The target is a PepSY domain-containing protein from Hyphomicrobiales, with the sequence: MKRTAIAALAAVMLTAAWAPAQAGCVPWKSAGAIISQNSLVPGNVIYNKVQSKTGGKVISATLCESGGKFVYKIVVLGKKGDVTNLTVDARTGQF

The starting design is a 64-residue helical minibinder: SNDEIEELMKALKKLIKKAKKPRLRKAAKLFLKMIQQMSDEEQEMQIDFIEDRVEEFEEIVAEE

Computed backbone of the complex, before any changes:
């Protein structure tokens, strides 16, 4: 009896166990550790860049991870009351 | 101080009720939620940041 059952079980585990591709946003208190551990651009640098380029004020910022990619989900309040949602690459600060 | 933060949050709650535009109201709710998730120490450290945004919301709502 040739056994490739181990390989089949491993394939199942790979598809089921590691579907961390689901978008996940970190709790605020956990963001600092994740920023440090992954060498991400710090939140204050992101806030300043976004405000400089948009002319608005950041009123919400959330660090989210999906498929090994880290992004800041940013909400910007403009002077006219317009509200903009931005996704900023947390490794580069690009958006 | 805690008193000033409480007054700012109270003002923001009133602005949420007063805002006419749905997206503006949602933005103000998001900002309130962010303040509420801060510890007392963080709120005090961020008081100028909080005050500046509450004032911006006040100006925008007043011009609706």
């Amino acid at each position: 009896m040739k056994r490739t059952a181990i390989a089949a079980l491993a394939a199942v585990m790979l598809t089921a166990a590691w579907a961390p591709a689901q978008a996940g946003c970190v709790p605020w208190k956990s963001a600092g550790a994740i920023i440090s551990q992954n060498s991400l651009v710090p939140g204050n640098v992101i806030y300043n860049k976004v405000q400089s380029k948009t002319g608005g004020k950041v009123i919400s910022a959330t660090l989210c991870e999906s498929g090994g990619k880290f992004v800041y989900k940013i909400v910007v309040l403009g002077k006219k009351g317009d509200v903009t949602n931005l996704t900023v690459d947390a490794r580069t600060g690009q958006f | 101080s805690n008193d000033e933060i409480e007054e700012l949050m109270k003002a923001l709650k009133k602005l949420i009720k007063k805002a006419k535009k749905p997206r503006l109201r949602k933005a103000a709710k998001l900002f309130l939620k962010m303040i509420q998730q801060m510890s007392d120490e963080e709120q005090e450290m961020q008081i100028d940041f909080i005050e500046d945004r509450v004032e911006e919301f006040e100006e925008i709502v007043a011009e609706e």

The site centres on target strands that expose the hydrophobic Ile59, Leu77 and Val83 near the charged Lys57. The binder meets them with its second and third helices. No experiment stands behind what follows: the structures and binding outcomes are all predictions. Each variant substitutes residues in the best binder so far, called the working design, and is compared with it.

The predicted effect of Met34 to Phe, in the second helix, is much stronger binding. Methionine lies against target Ile59 and Ser60; phenylalanine keeps both and also reaches Trp28 and Ala61. The broad, rigid ring probably fills this surface better than a flexible chain. The substitution is carried forward.

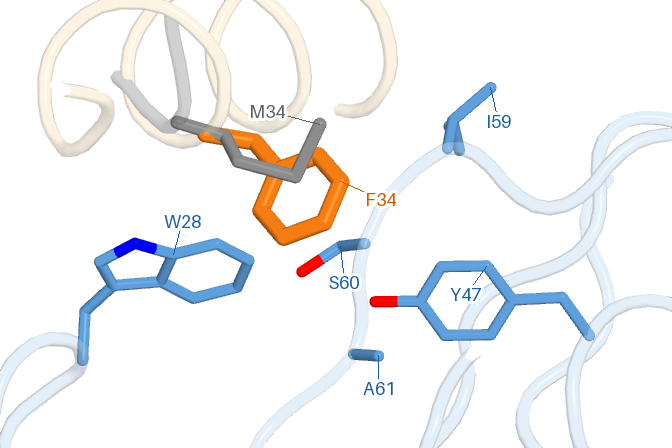
Met34 to Phe, with the old side chain gray, the new one orange, and target Trp28, Tyr47, Ile59, Ser60 and Ala61 blue. These views use one predicted model apiece and draw its polar contacts as dashes; the text follows the consensus of the predictions, so the two can differ.

In simulations, the variant combining Gln37 to Glu and Arg53 to Asn is predicted to bind far less favorably than the working design. Gln37 only grazes target Trp28 and Lys29, whereas Arg53, in the third helix, rests on target Lys57 and hydrogen-bonds to Gln51 and the Val58 backbone. The variant cannot be placed reliably, so the cause remains open.

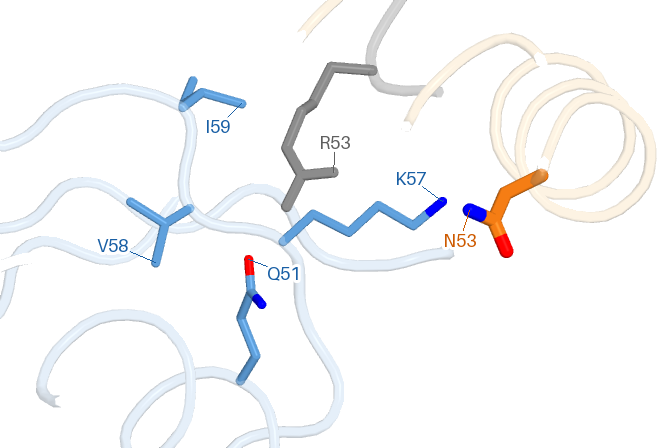
Arg53 to Asn, overlaid on the earlier pose, with target Gln51, Lys57, Val58 and Ile59.

The Phe31 to Arg variant is expected to show much weaker binding. Phe31, in the second helix, covers target Ile59, and with arginine no dependable arrangement emerges. A charged group is probably a poor partner for this hydrocarbon surface.

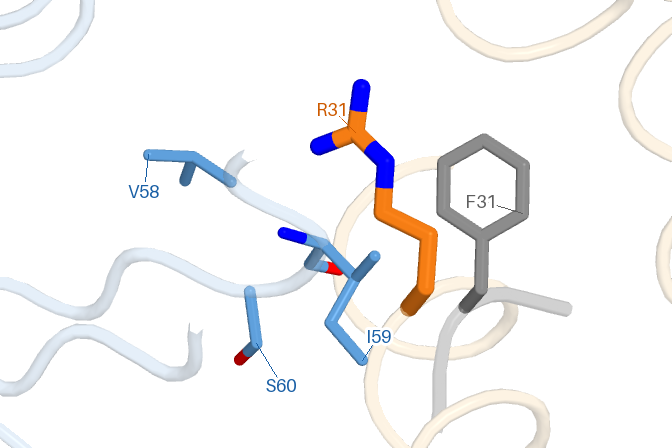
Phe31 to Arg, beside target Val58, Ile59 and Ser60.

The computed effect of Phe31 to Ile with Asp52 to Asn is a large loss of affinity. The pair removes the ring on target Ile59 and the charge that pairs with target Lys57, leaving the pose uncertain. Hydrophobicity alone may not suffice at position 31, although the two effects cannot be separated.

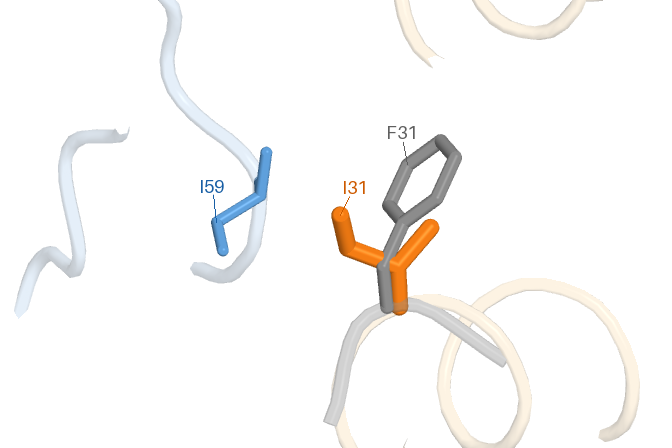
Phe31 to Ile, overlaid on the earlier pose, with target Ile59.

In the modelled complex, the Ile60 to Met variant binds far less favorably. Isoleucine, late in the third helix, fits against target Leu77 and Gly81; methionine retains only Leu77. Binder Ala27 gains contact with that leucine, while binder Asp52 parts from target Lys57. The branched side chain may seat the helix more precisely.

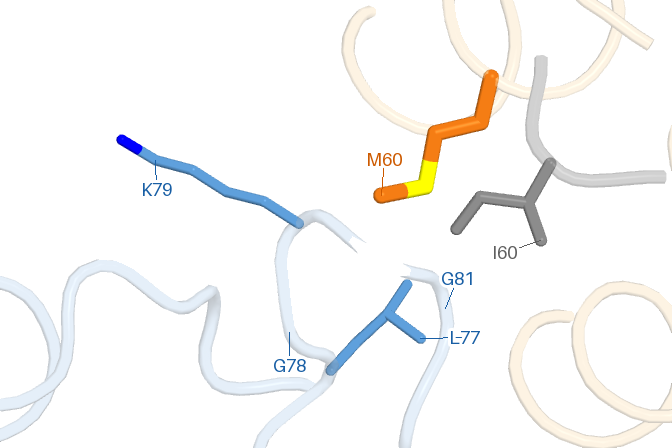
Ile60 to Met, beside target Leu77, Gly78, Lys79 and Gly81.

The Phe57 to Leu variant is expected to bind much more weakly. In the third helix, phenylalanine spans target Ile59 and Leu77, but leucine reaches only the latter, and binder Asp52 also loses its packing against target Lys57. Leucine appears too small to bridge the hydrophobic pair.

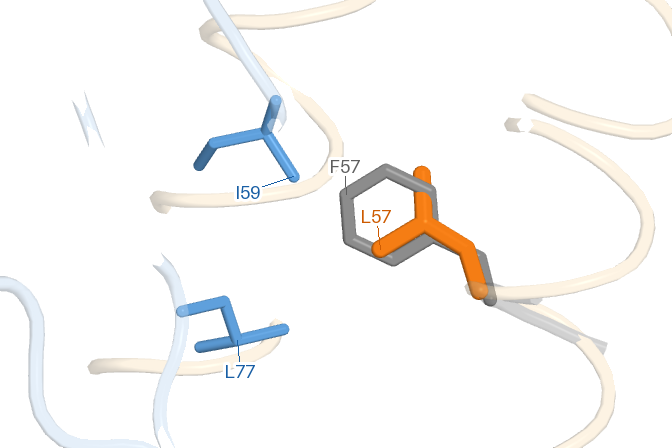
Phe57 to Leu, with the old binder overlaid on the new pose, beside target Ile59 and Leu77.

Arg23 to Lys with Phe49 to Met is predicted to weaken binding greatly. Either residue at 23 merely brushes target Val83, while Met49 gives up the ring's light contact with target Tyr47 and Val58. Binder Leu30, Phe34 and Asp52 lose packing on target Ser60, Ile59 and Lys57, respectively, and binder Arg53 approaches the like-charged Lys57. The interface seems to loosen well beyond the substituted positions.

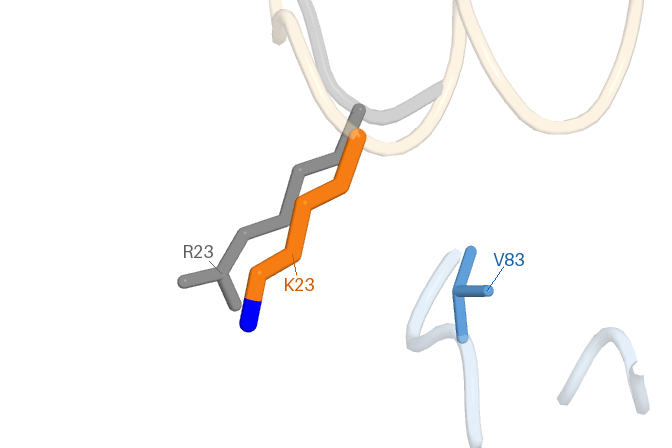
Arg23 to Lys, beside target Val83.

In the modelled complex, the variant with Gln37 to Glu and Arg53 to Asp binds far less favorably. Glu37 remains marginal near target Trp28 and Lys29. Asp53 forfeits the arginine's hydrogen bonds and forms a salt bridge with target Lys57, while binder Asp52 loses its own, so the new bridge may merely replace the old. Added contacts from binder Phe34 and Gln46 to target Tyr47 do not compensate.

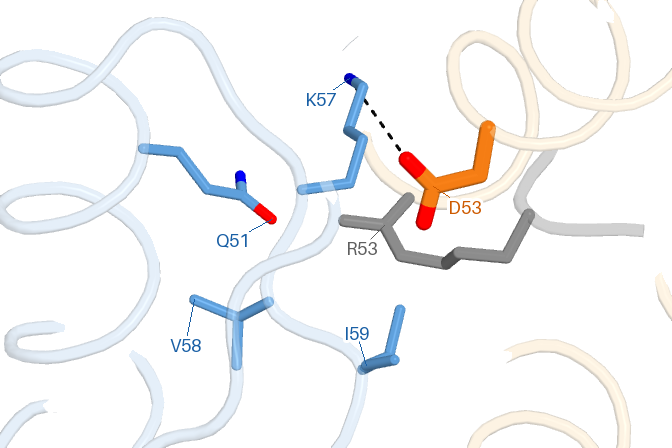
Arg53 to Asp, beside target Gln51, Lys57, Val58 and Ile59.

The variant pairing Arg23 to Val with Ile60 to Glu is expected to show much weaker binding. Val23 only skims target Leu77 and Gly81, and Glu60 keeps just a trace of the isoleucine's contact with Leu77. Binder Phe34 and Phe49 gain packing against target Tyr47 and Val58, respectively, but the binder's Asp52 salt bridge disappears. Charge beside Leu77 is a plausible culprit.

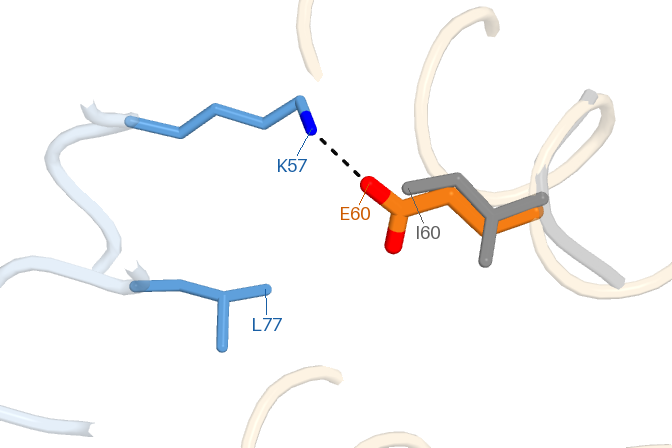
Ile60 to Glu, with the old binder overlaid on the new pose, beside target Lys57 and Leu77.

The predicted effect of Ile60 to Glu alone is much weaker binding. No reliable pose is found once the isoleucine on target Leu77 and Gly81 is replaced. This substitution could therefore account for the preceding result, presumably because a carboxylate is costly to desolvate against a nonpolar patch.

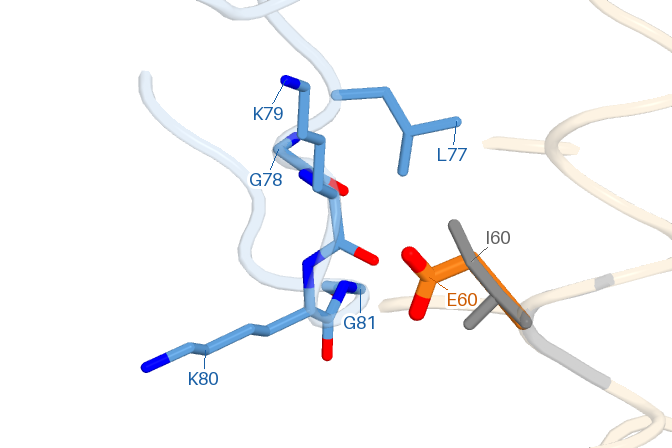
Ile60 to Glu, overlaid on the earlier pose, with target Leu77 through Gly81.

In simulations, the variant combining Gln37 to Glu and Glu56 to Leu is predicted to bind more favorably. Glu37 now meets target Pro27 and makes a backbone-to-backbone hydrogen bond with Lys29. Leu56 gives up a salt bridge to target Lys57 but still lies against it and Leu77, although binder Arg53 now sits near the lysine's charge. Leucine may suit Leu77 and the lysine's hydrocarbon stem, but neither substitution can be credited alone. Both enter the working design.

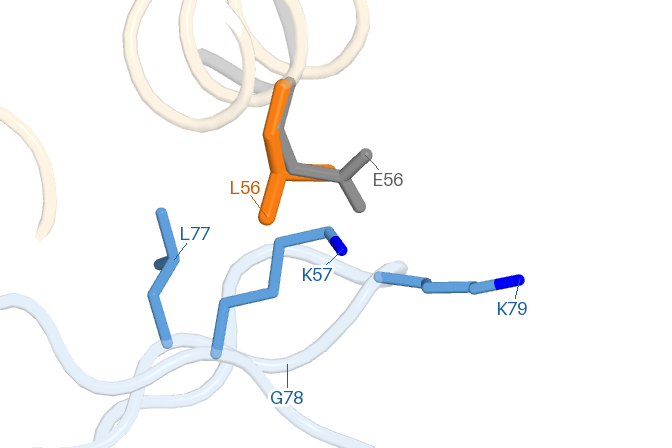
Glu56 to Leu, beside target Lys57, Leu77, Gly78 and Lys79.

The variant with Ser39 to Asp and Asp52 to Trp is expected to bind much more weakly. Binder loop residue 39 loses its faint contact with target Lys29, and binder Glu37 loses its hydrogen bond there. Trp52 keeps neither the packing nor the salt bridge with target Lys57, so its bulk buys no lasting contact. Which change matters more is unresolved.

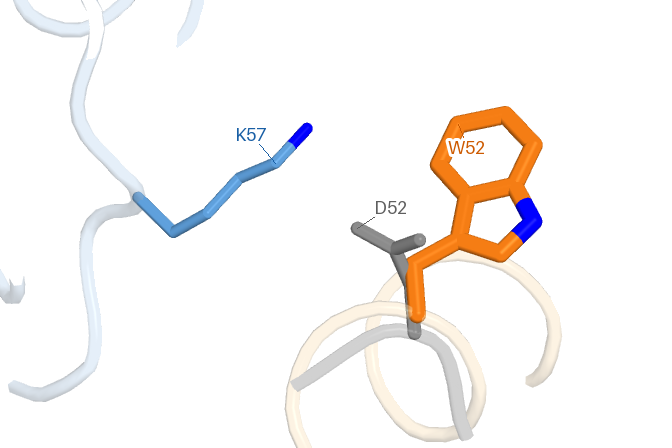
Asp52 to Trp, beside target Lys57.

Asn2 to Met is predicted to make binding neither stronger nor weaker. Neither side chain engages the target from this position in the first helix, and the working design is unchanged.

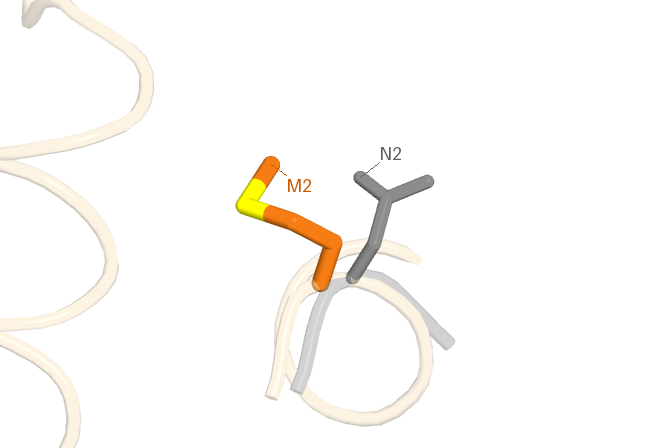
Asn2 to Met, with no target residue near enough to draw.

In the modelled complex, the variant with Phe34 to Asp and Glu37 to Asp binds far less favorably. Asp34 trades the ring's broad coverage for a hydrogen bond to target Ser60, and Asp37 loses touch with target Pro27 and Lys29. Binder Ala27 and Gln46 pick up target Val83 and Lys29, respectively, but probably cannot replace the aromatic packing.

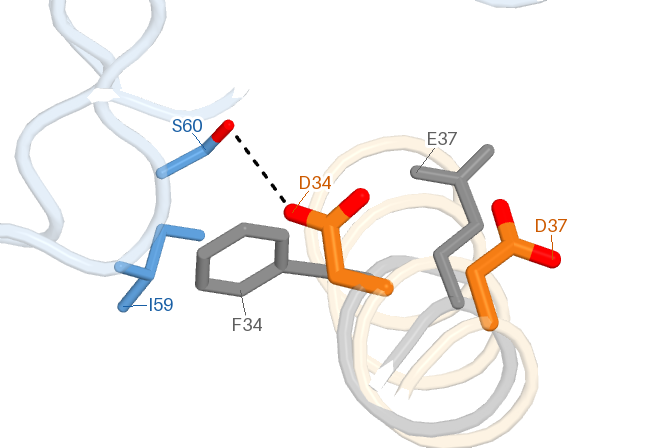
Phe34 to Asp and Glu37 to Asp, with the old binder overlaid on the new pose, beside target Ile59 and Ser60.

The Asp52 to Gln variant is expected to show binding on par with the working design. The salt bridge and packing with target Lys57 dwindle to a glancing contact, suggesting that this ion pair contributes little here, as is common where water competes for the charges. Asp52 is retained.

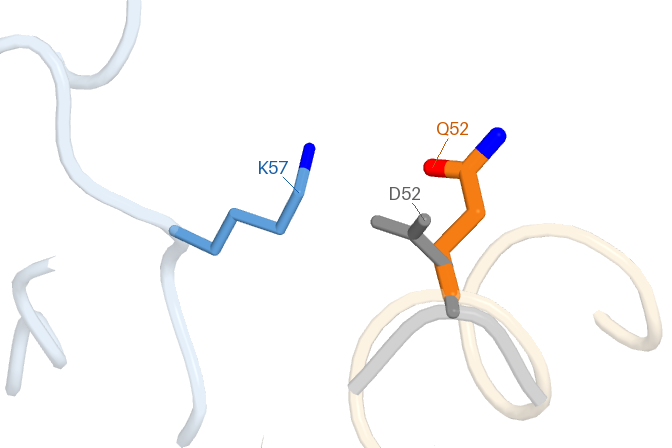
Asp52 to Gln, beside target Lys57.

The predicted effect of Phe57 to Tyr is weaker binding. Both rings lie across target Ile59 and Leu77, so the contacts do not explain the loss. The added hydroxyl may be poorly accommodated in these nonpolar surroundings.

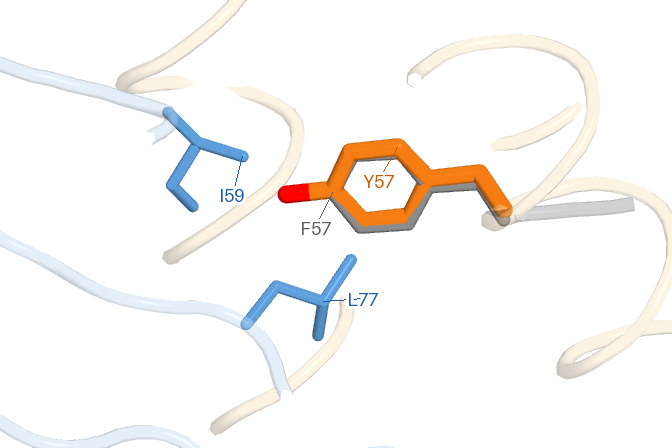
Phe57 to Tyr, beside target Ile59 and Leu77.

In simulations, the variant combining Met45 to Glu and Arg53 to Thr is predicted to bind more favorably. Neither residue at 45 engages the target. Thr53 stays against target Lys57, shedding both the arginine's hydrogen bonds and its like charge. Binder Phe34 extends to target Tyr47 and Val58, binder Glu37 gains target Trp28 but loses its backbone hydrogen bond, and binder Asp52 leaves the lysine. Since asparagine and aspartate also remove the positive charge, yet fared badly in other backgrounds, relief of repulsion may be only part of the explanation. Neither substitution is tested alone, and both are carried forward.

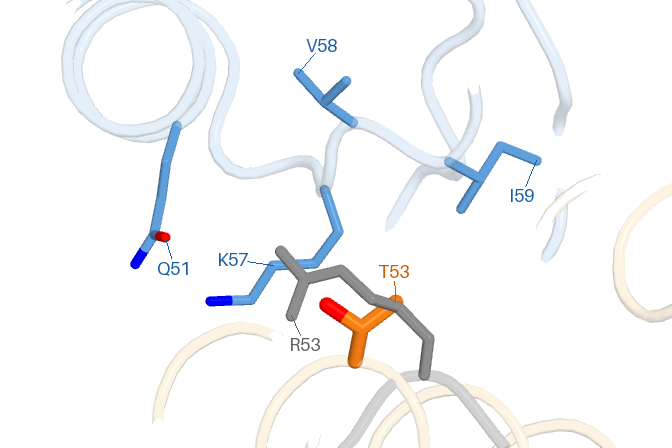
Arg53 to Thr, beside target Gln51, Lys57, Val58 and Ile59.

The variant with Lys14 to Glu and Gln46 to Leu is expected to bind much more weakly. Lys14, in the first helix, makes no lasting contact, whereas Gln46, in the third, rests against target Asn44 and Tyr47. Leucine may suit these polar neighbours poorly, but the variant's placement is too uncertain to tell.

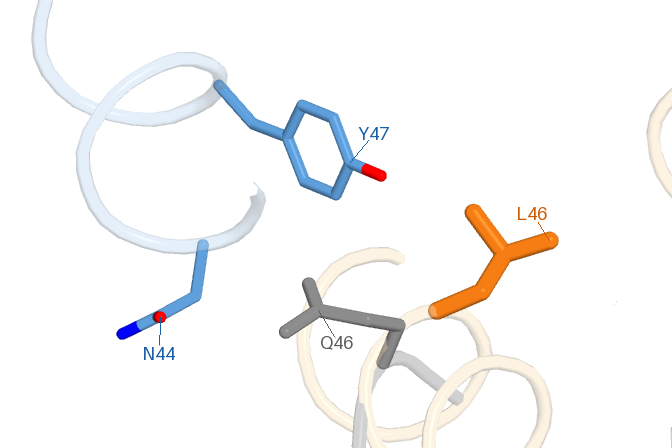
Gln46 to Leu, overlaid on the earlier pose, with target Asn44 and Tyr47.

The computed effect of Ala27 to Trp with Phe34 to Tyr is weaker binding. Trp27 settles onto target Ile59 and Val83, which alanine only grazes, while Tyr34 loses target Tyr47 and Val58 and keeps the ring's other partners. Either the added bulk or the hydroxyl could disturb the fit.

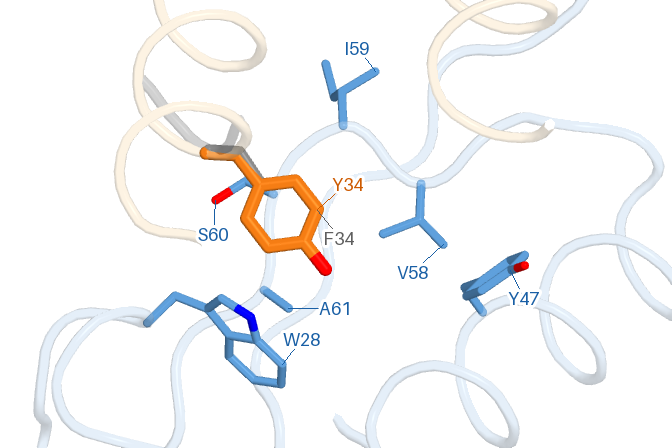
Phe34 to Tyr, beside target Trp28, Tyr47 and Val58 through Ala61.

The best design overall carries Met34 to Phe, Gln37 to Glu, Met45 to Glu, Arg53 to Thr and Glu56 to Leu. It is predicted to bind far better than the starting design, through a confidently modelled interface, and has the sequence: SNDEIEELMKALKKLIKKAKKPRLRKAAKLFLKFIQEMSDEEQEEQIDFIEDTVELFEEIVAEE

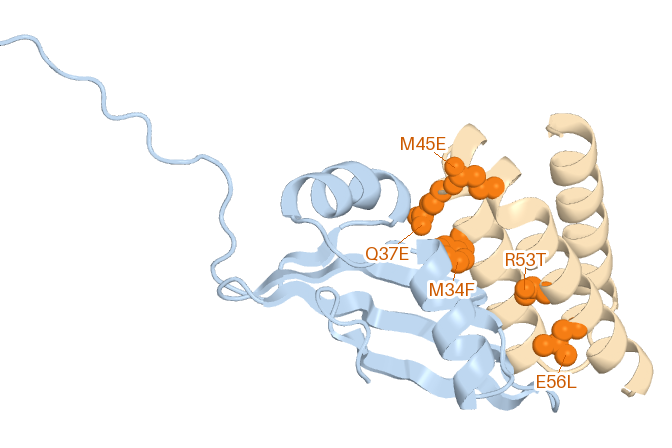
The final complex, with the target pale blue, the binder pale orange, and side chains that differ from the start as orange spheres.

The predictions favor a binder that covers target Ile59 and Leu77 with closely fitting nonpolar side chains: phenylalanine at binder positions 31, 34 and 57, and isoleucine at 60. They also favor Leu56 and Thr53 against target Lys57, and Glu37 beside target Trp28 and Lys29, although each is supported only as part of a pair. Around this core, binder Leu30 meets target Ser60 and Val75, while binder Glu42, Gln46 and Phe49 gather around target Tyr47. Salt bridges to target Lys57 appear dispensable. What the predictions disfavor is charge at binder positions 31, 34 or 60, a smaller side chain or added hydroxyl at 57, and a flexible methionine at 60.